User: The target is a DUF4145 domain-containing protein from Streptomyces.

Target sequence: MKQLDIARRRAQPNRLIEVRHVALGLRDDLVAGWVESVVELVHADTYSDYLEMADGLLAKGYKDAAAVITGTSLEVHVRALCVKSGVATAVAGKPKKADTMNADLKKAGVYDGLQQKQVTAWMDLRNKAAHGNYGDYDEHQVRLFIDGVQAFLMKYPA

Starting binder: DDEFADLTDEELEDLIEAARALIREGTERLAAVARAMEDDDDADEEEVDRREARYMGIIRIANIILYRAERELERRQ

Here is the predicted structure of the unmutated complex.
């Protein structure tokens, strides 16, 4: 509870029982307004490296969460590389798909065809995770995915 | 920090269950954003960014709670 309501802790230190009841209902009521309140409080107080979070989740056996988070981080970075390099991220106000941005970055010379193929392979792993095909990859592949994307972000800063 | 120490074992187990559910649901919602971007050419870029940040934040909070509650139960063993 106190960790669910980190900012509320400042004003109401012993509200854990009530937040526990709300937390227990969250798996059924994720769209409830109090979930958004918790997210807003965390955003106001904390920024984090999402790849570090993915690494911690993988270590706890949550490989699927780690894969989805890593893939999201990759796509956000690919989009940022497009912006930095003057490659459009949208056509007629509609965001480009990840594969299109990847190809455009290679075409623009931001990285070569070998790097494009690696990004494609990472996006394929992300797509497996996003579609619930959890048996199509294992923890070792997710470890390589996280480490590879971390290195990619360092090599191609946005 | 010390507020997890004030909880009973049953309360800690309830928090662990809730945190696991939040990680699962947040991951599924984040995956749905990824699927929508793959399949929906009309997605609004700002809305996608907002949804990604929201679900990443939910998973982060749930992960902190899970870690702290599990650590406290282990300390009691």
């Amino acid at each position: 509870m106190k960790q669910l309501d980190i900012a509320r802790r400042r004003a109401q230190p012993n509200r854990l029982i009530e937040v526990r009841h709300v937390a227990l209902g969250l798996r059924d009521d994720l769209v409830a307004g109090w979930v958004e309140s918790v997210v807003e409080l965390v955003h106001a107080d904390t920024y984090s490296d999402y790849l570090e979070m993915a690494d911690g989740l993988l270590a706890k056996g949550y490989k699927d969460a780690a894969a989805v988070i890593t893939g999201t981080s990759l796509e956000v970075h690919v989009r940022a590389l497009c912006v930095k390099s003057g490659v459009a991220t949208a056509v007629a106000g509609k965001p480009k798909k990840a594969d299109t941005m990847n190809a455009d970055l290679k075409k623009a010379g931001v990285y070569d065809g070998l790097q494009q193929k690696q990004v494609t392979a990472w996006m394929d792993l992300r797509n497996k995770a996003a579609h619930g095909n959890y048996g199509d990859y294992d923890e070792h592949q997710v470890r390589l995915f996280i480490d590879g994307v971390q290195a990619f972000l360092m090599k191609y800063p946005a | 920090d010390d507020e997890f120490a004030d909880l009973t074992d049953e309360e800690l187990e309830d928090l662990i269950e809730a945190a696991r559910a939040l990680i699962r649901e947040g991951t599924e919602r984040l995956a749905a954003v990824a699927r929508a971007m793959e399949d929906d050419d009309d997605a609004d870029e700002e809305e996608v960014d907002r949804r990604e940040a929201r679900y990443m934040g939910i998973i982060r909070i749930a992960n902190i709670i899970l870690y702290r509650a599990e650590r406290e139960l282990e300390r009691r063993q």

Model: Every structure and change in binding described here is a computed prediction, not a measurement.

User: Predict how the binder mutations F4→Q and T27→L affect complex formation.

Model: It is predicted to be disfavoured. F4 has no steady contact, while T27, in helix 2, rests against the target's A65 and V68. Leucine may crowd that spot, but the variant has no reliable pose and neither mutation is isolated. The starting binder remains the reference.

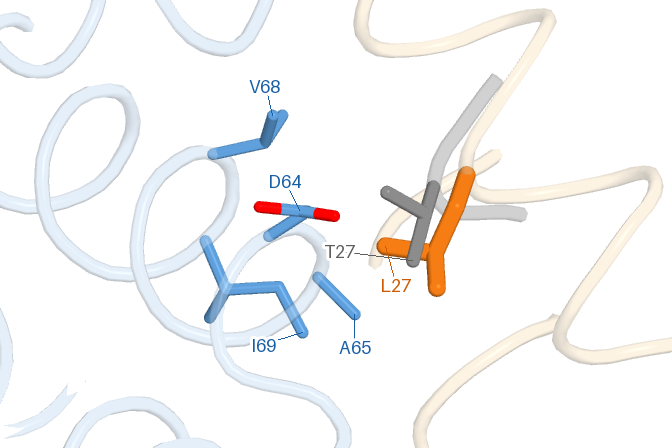
T27→L near the target's A65 and V68, with the old side chain gray, the new one orange and target residues blue. Here and below, any dashes link polar atoms that lie close in one sampled model; a bond that most other predictions lack is treated as absent in the text.

User: Do E3→W and L30→I strengthen or weaken the complex?

Model: They are predicted to weaken it greatly. E3 has no lasting contact, but L30 lies against the target's V68 and I69. Isoleucine branches nearer the backbone and may fit poorly there, though without a dependable pose the tryptophan cannot be excluded.

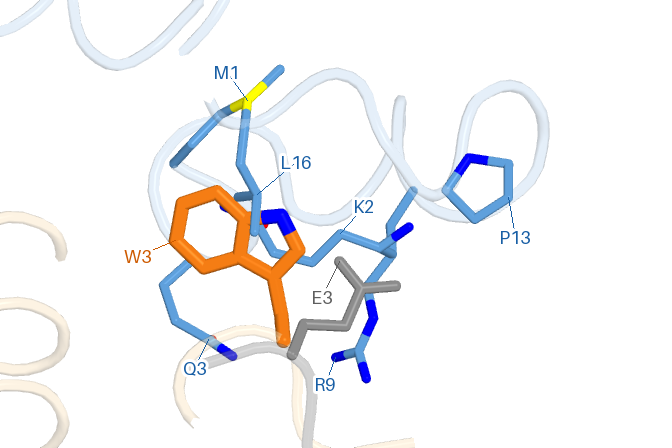
E3→W, laid onto the earlier design's pose, near the target's R9, P13 and L16.

User: Does the variant with M56→Q and Y67→L bind more tightly or more loosely than the reference?

Model: Much more loosely, by prediction, with no trustworthy pose. In helix 3, M56 nestles against the target's Y50, M53 and I69, whereas Y67 only grazes its K60. A polar amide on that hydrophobic patch is the likelier problem.

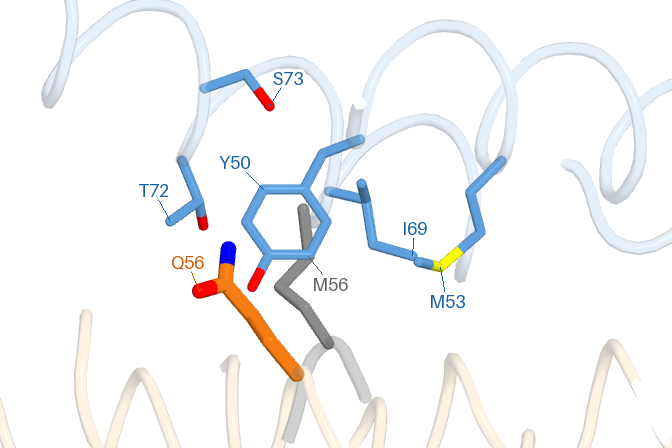
M56→Q beside the target's Y50, M53 and I69.

User: Verdict on E11→A with R50→H?

Model: Predicted to be detrimental. E11 has no steady partner and R50 merely brushes the target's E36. The variant cannot be placed reliably, and these sparse contacts do not explain why.

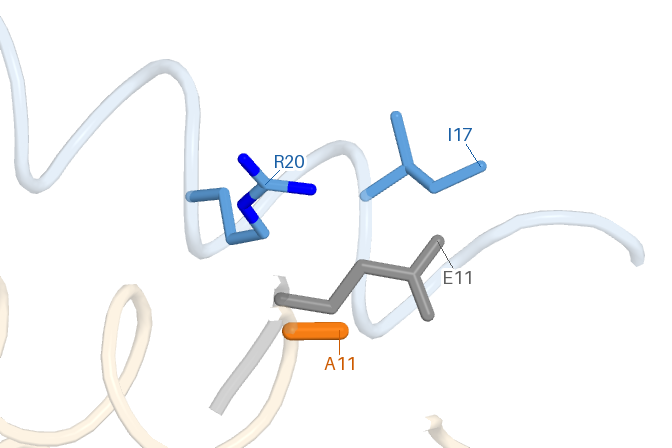
E11→A near the target's I17 and R20.

User: E11→W with R60→S: tighter, looser or the same?

Model: Far looser in the prediction, with an uncertain pose. R60, in helix 3, lies along the target's S48 and M53, which serine may be too short to reach. The bulky replacement of E11 could also contribute.

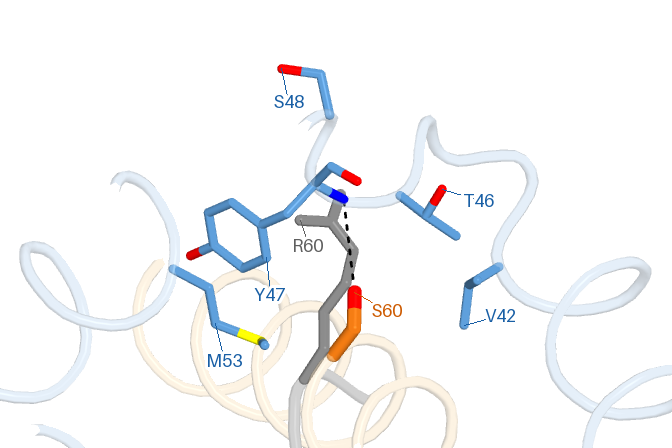
R60→S near the target's S48 and M53.

User: Does the variant with D2→V and E45→M bind more tightly than the reference?

Model: Yes, it is predicted to. Position 2 has no steady contact either way. In helix 3, E45 forms a salt bridge with the target's R79; methionine gives that up but lies against both R79 and P95. The binder's R60 also gains the target's Y50. Added nonpolar contact plausibly helps, though neither mutation is tested alone. Both enter the reference.

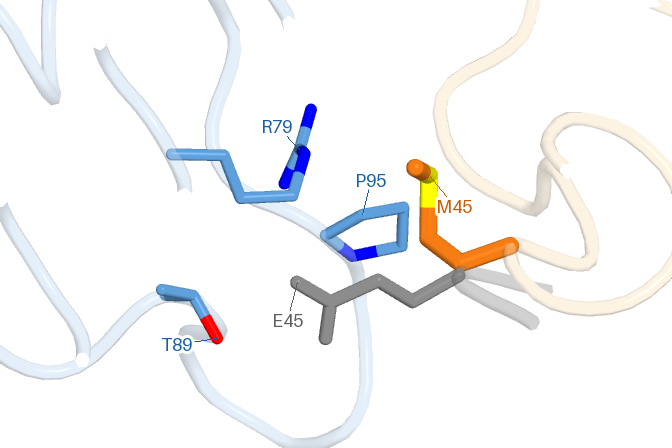
E45→M beside the target's R79 and P95.

User: What is the predicted effect of R60→M on complex formation?

Model: It is predicted to be disfavoured. In the new reference, R60 pairs with the target's D45 and leans on Y50 and M53. Methionine keeps M53 and finds V42, but loses the salt bridge and Y50 as the pose shifts. The site seems to want charge as well as length.

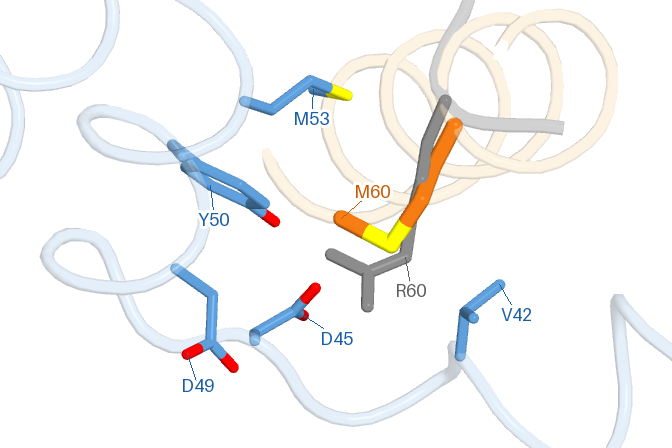
R60→M among the target's V42, D45, Y50 and M53.

User: Does A53→E together with R60→M strengthen or weaken the complex?

Model: It weakens it sharply in the model, leaving no reliable pose. R60→M alone costs less, so glutamate appears to add harm. A53 has no steady target contact to account for this.

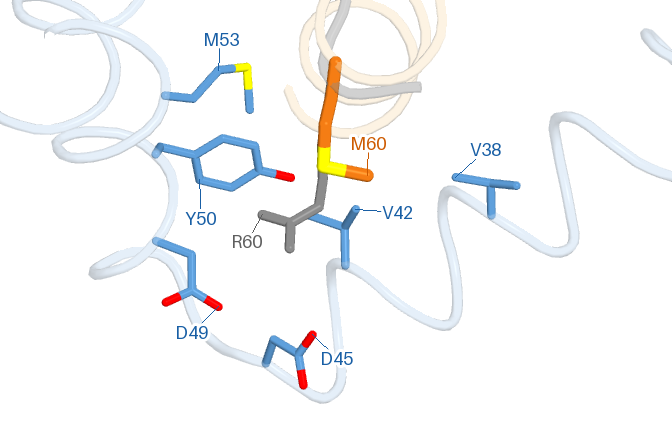
R60→M near the target's D45, Y50 and M53.

User: Does D14→L bind more tightly or more loosely?

Model: Neither; it is expected to bind about as well. Position 14, in helix 2, trades a salt bridge with the target's R20 for packing against L16 and R20. The pose shifts, adding contacts with the target's L16 and Y62 but dropping others with Y50 and V38. These changes may cancel, and the reference stands.

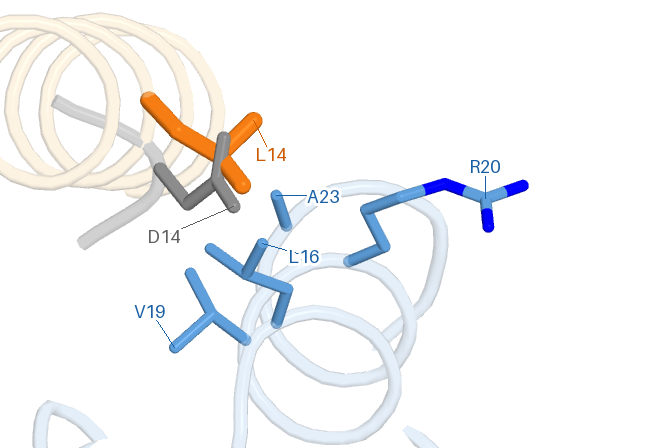
D14→L beside the target's L16 and R20.

User: Verdict on R60→A with L66→Y?

Model: Strongly detrimental, by prediction, and the pose is unresolved. Alanine cannot supply R60's salt bridge to the target's D45 and probably falls short of Y50 and M53. L66 only skims the target's K60 and Y62, and tyrosine's share of the loss is unknown.

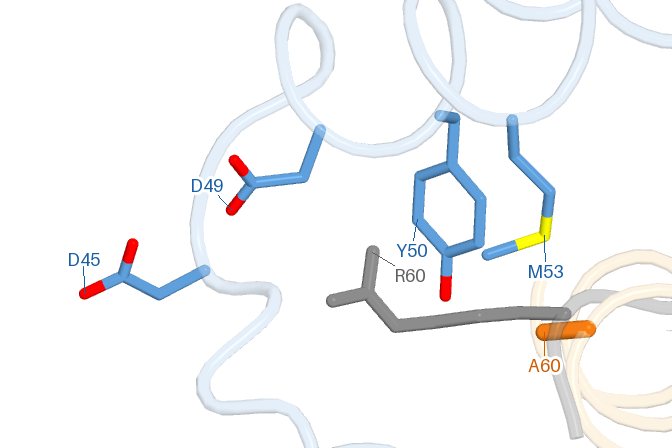
R60→A near the target's D45, Y50 and M53.

User: G57→Q with N63→F: tighter, looser or the same?

Model: Predicted tighter. Both sit in helix 3, where position 57 makes only glancing contact before and after. N63 touches the target's L57 and hydrogen-bonds to K60; phenylalanine instead spreads over G56, L57 and K60. The target's glycine probably leaves room for a ring, although glutamine may also help by stabilising the binder's helix. The binder's E38 gains a salt bridge with the target's R126. Both mutations carry forward.

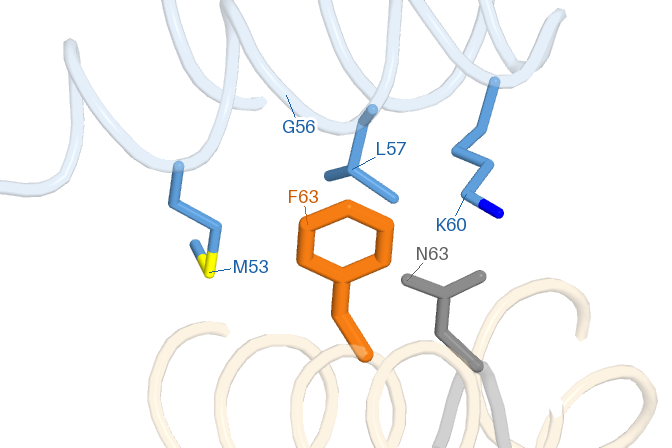
N63→F against the target's G56, L57 and K60.

User: Does the variant with F63→K and R68→I bind more tightly?

Model: No; predicted binding is weaker. Lysine touches the target's M53 and L57 but leaves G56 and K60, perhaps repelled by the latter's charge. Isoleucine loses R68's hydrogen bond to the backbone of the target's V42. The pose shifts, and either mutation could be responsible.

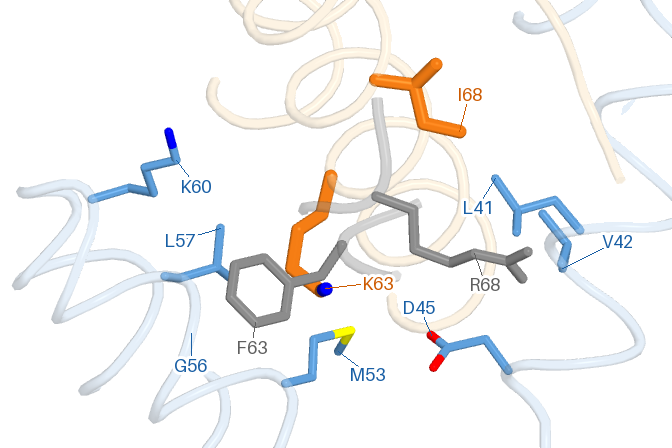
F63→K and R68→I near the target's V42, M53, L57 and K60.

User: Predict how F4→W and R29→Q affect complex formation.

Model: They are predicted to leave it essentially unaffected. F4, in helix 1, now rests on the target's V42, which tryptophan only brushes. Glutamine drops R29's salt bridge with the target's D28. Neither contact seems decisive, and the reference stays.

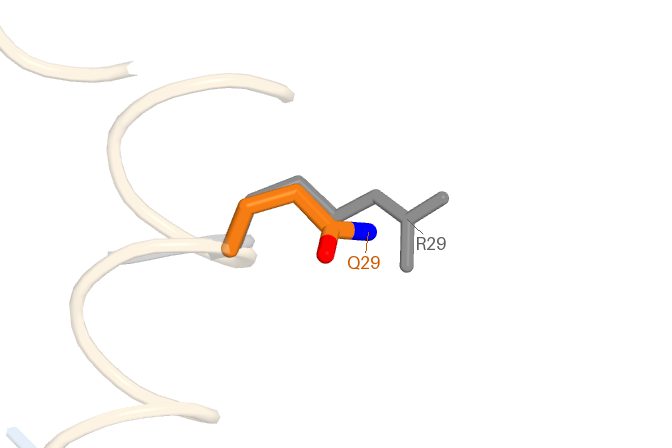
R29→Q, with the old binder laid onto the new pose and no target residue close enough to draw.

User: Does I58→V strengthen or weaken the complex?

Model: Neither, according to the model. In helix 3, I58 meets the target's V31 and V35, while the smaller valine meets W34. Elsewhere, salt bridges to the target's D28 and R126 go, and the binder's A34 gains contact with R126. Either hydrophobic residue appears acceptable, and I58 is retained.

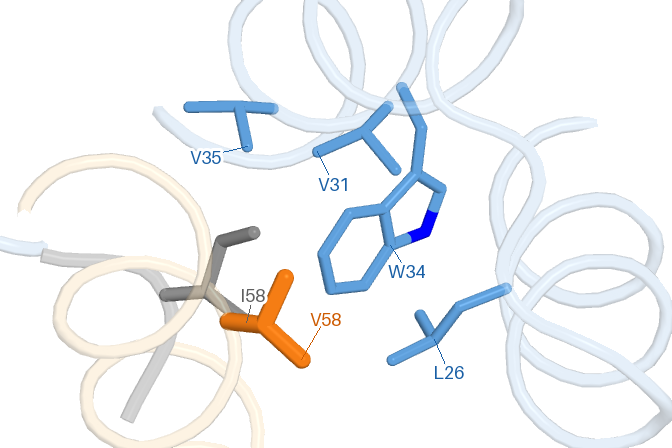
I58→V near the target's V31, W34 and V35.

User: Does E11→W alone bind more tightly or more loosely than the reference?

Model: More loosely, in the prediction. E11 has no steady contact, and tryptophan only grazes the target's R9, L16 and R20. Losing a negative charge near arginines might matter, which would also fit the earlier E11→A variant, but the contacts do not settle it.

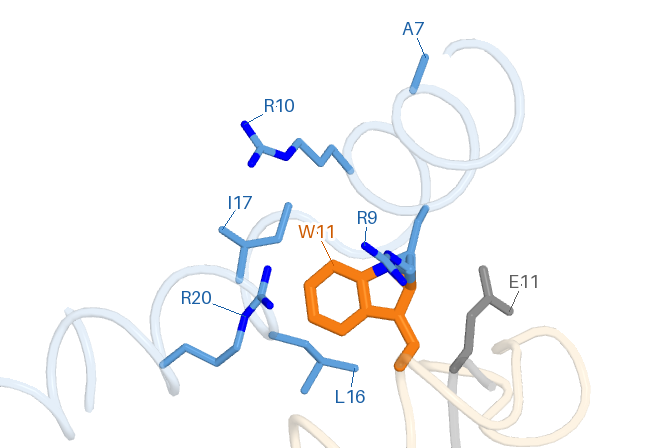
E11→W near the target's R9, L16 and R20.

User: Verdict on E38→I?

Model: Predicted to be beneficial. Late in helix 2, isoleucine keeps the backbone hydrogen bond to the target's K97 and exchanges the R126 salt bridge for packing against R126, N127 and H131. The binder's D39 gains a hydrogen bond to H131 and its D42 settles against K94, while contacts with the target's W34 and D28 disappear. A closer fit apparently outweighs the lost charge pair. This becomes the reference.

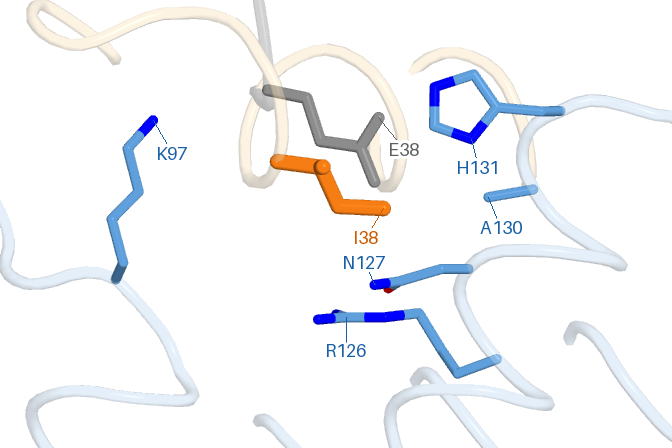
E38→I beside the target's K97, R126, N127 and H131.

User: Which design is best overall, and what does this target want?

Model: The design from that last step, carrying D2→V, E38→I, E45→M, G57→Q and N63→F. It is predicted to bind far better than the start, with a confidently modelled interface.

Final binder: DVEFADLTDEELEDLIEAARALIREGTERLAAVARAMIDDDDADMEEVDRREARYMQIIRIAFIILYRAERELERRQ

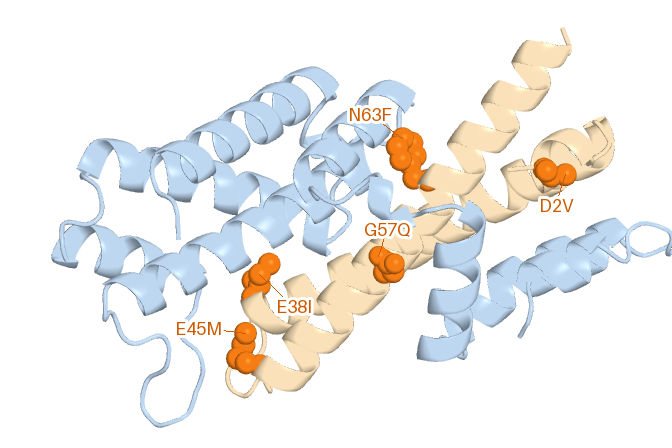
The final complex, with the target pale blue, the binder pale orange and side chains that differ from the start as orange spheres.

The predictions favour hydrophobic binder residues I23, L30, M56 and I59, along with the small T27, across the target's Y50, M53, L57, A65, V68 and I69. Around this core, they favour isoleucine at 38 against the target's R126 and H131, methionine at 45 against R79 and P95, and phenylalanine at 63 over G56 and L57. Only the first is tested on its own.

Polar groups complete the modelled interface. The binder's R60 ends up packing on the target's Y50 and M53 and hydrogen-bonding to the backbone of Y47, while R68 bonds to the backbone of V42. The binder's acidic E11, D41, D42 and E70 pair with the target's R10, K97, K94 and K60, respectively.

The predictions argue against replacing the binder's R60 or putting tryptophan at 11. Less firmly, since these come from paired mutations, they discourage leucine at 27, isoleucine at 30, glutamate at 53, glutamine at 56 and lysine at 63.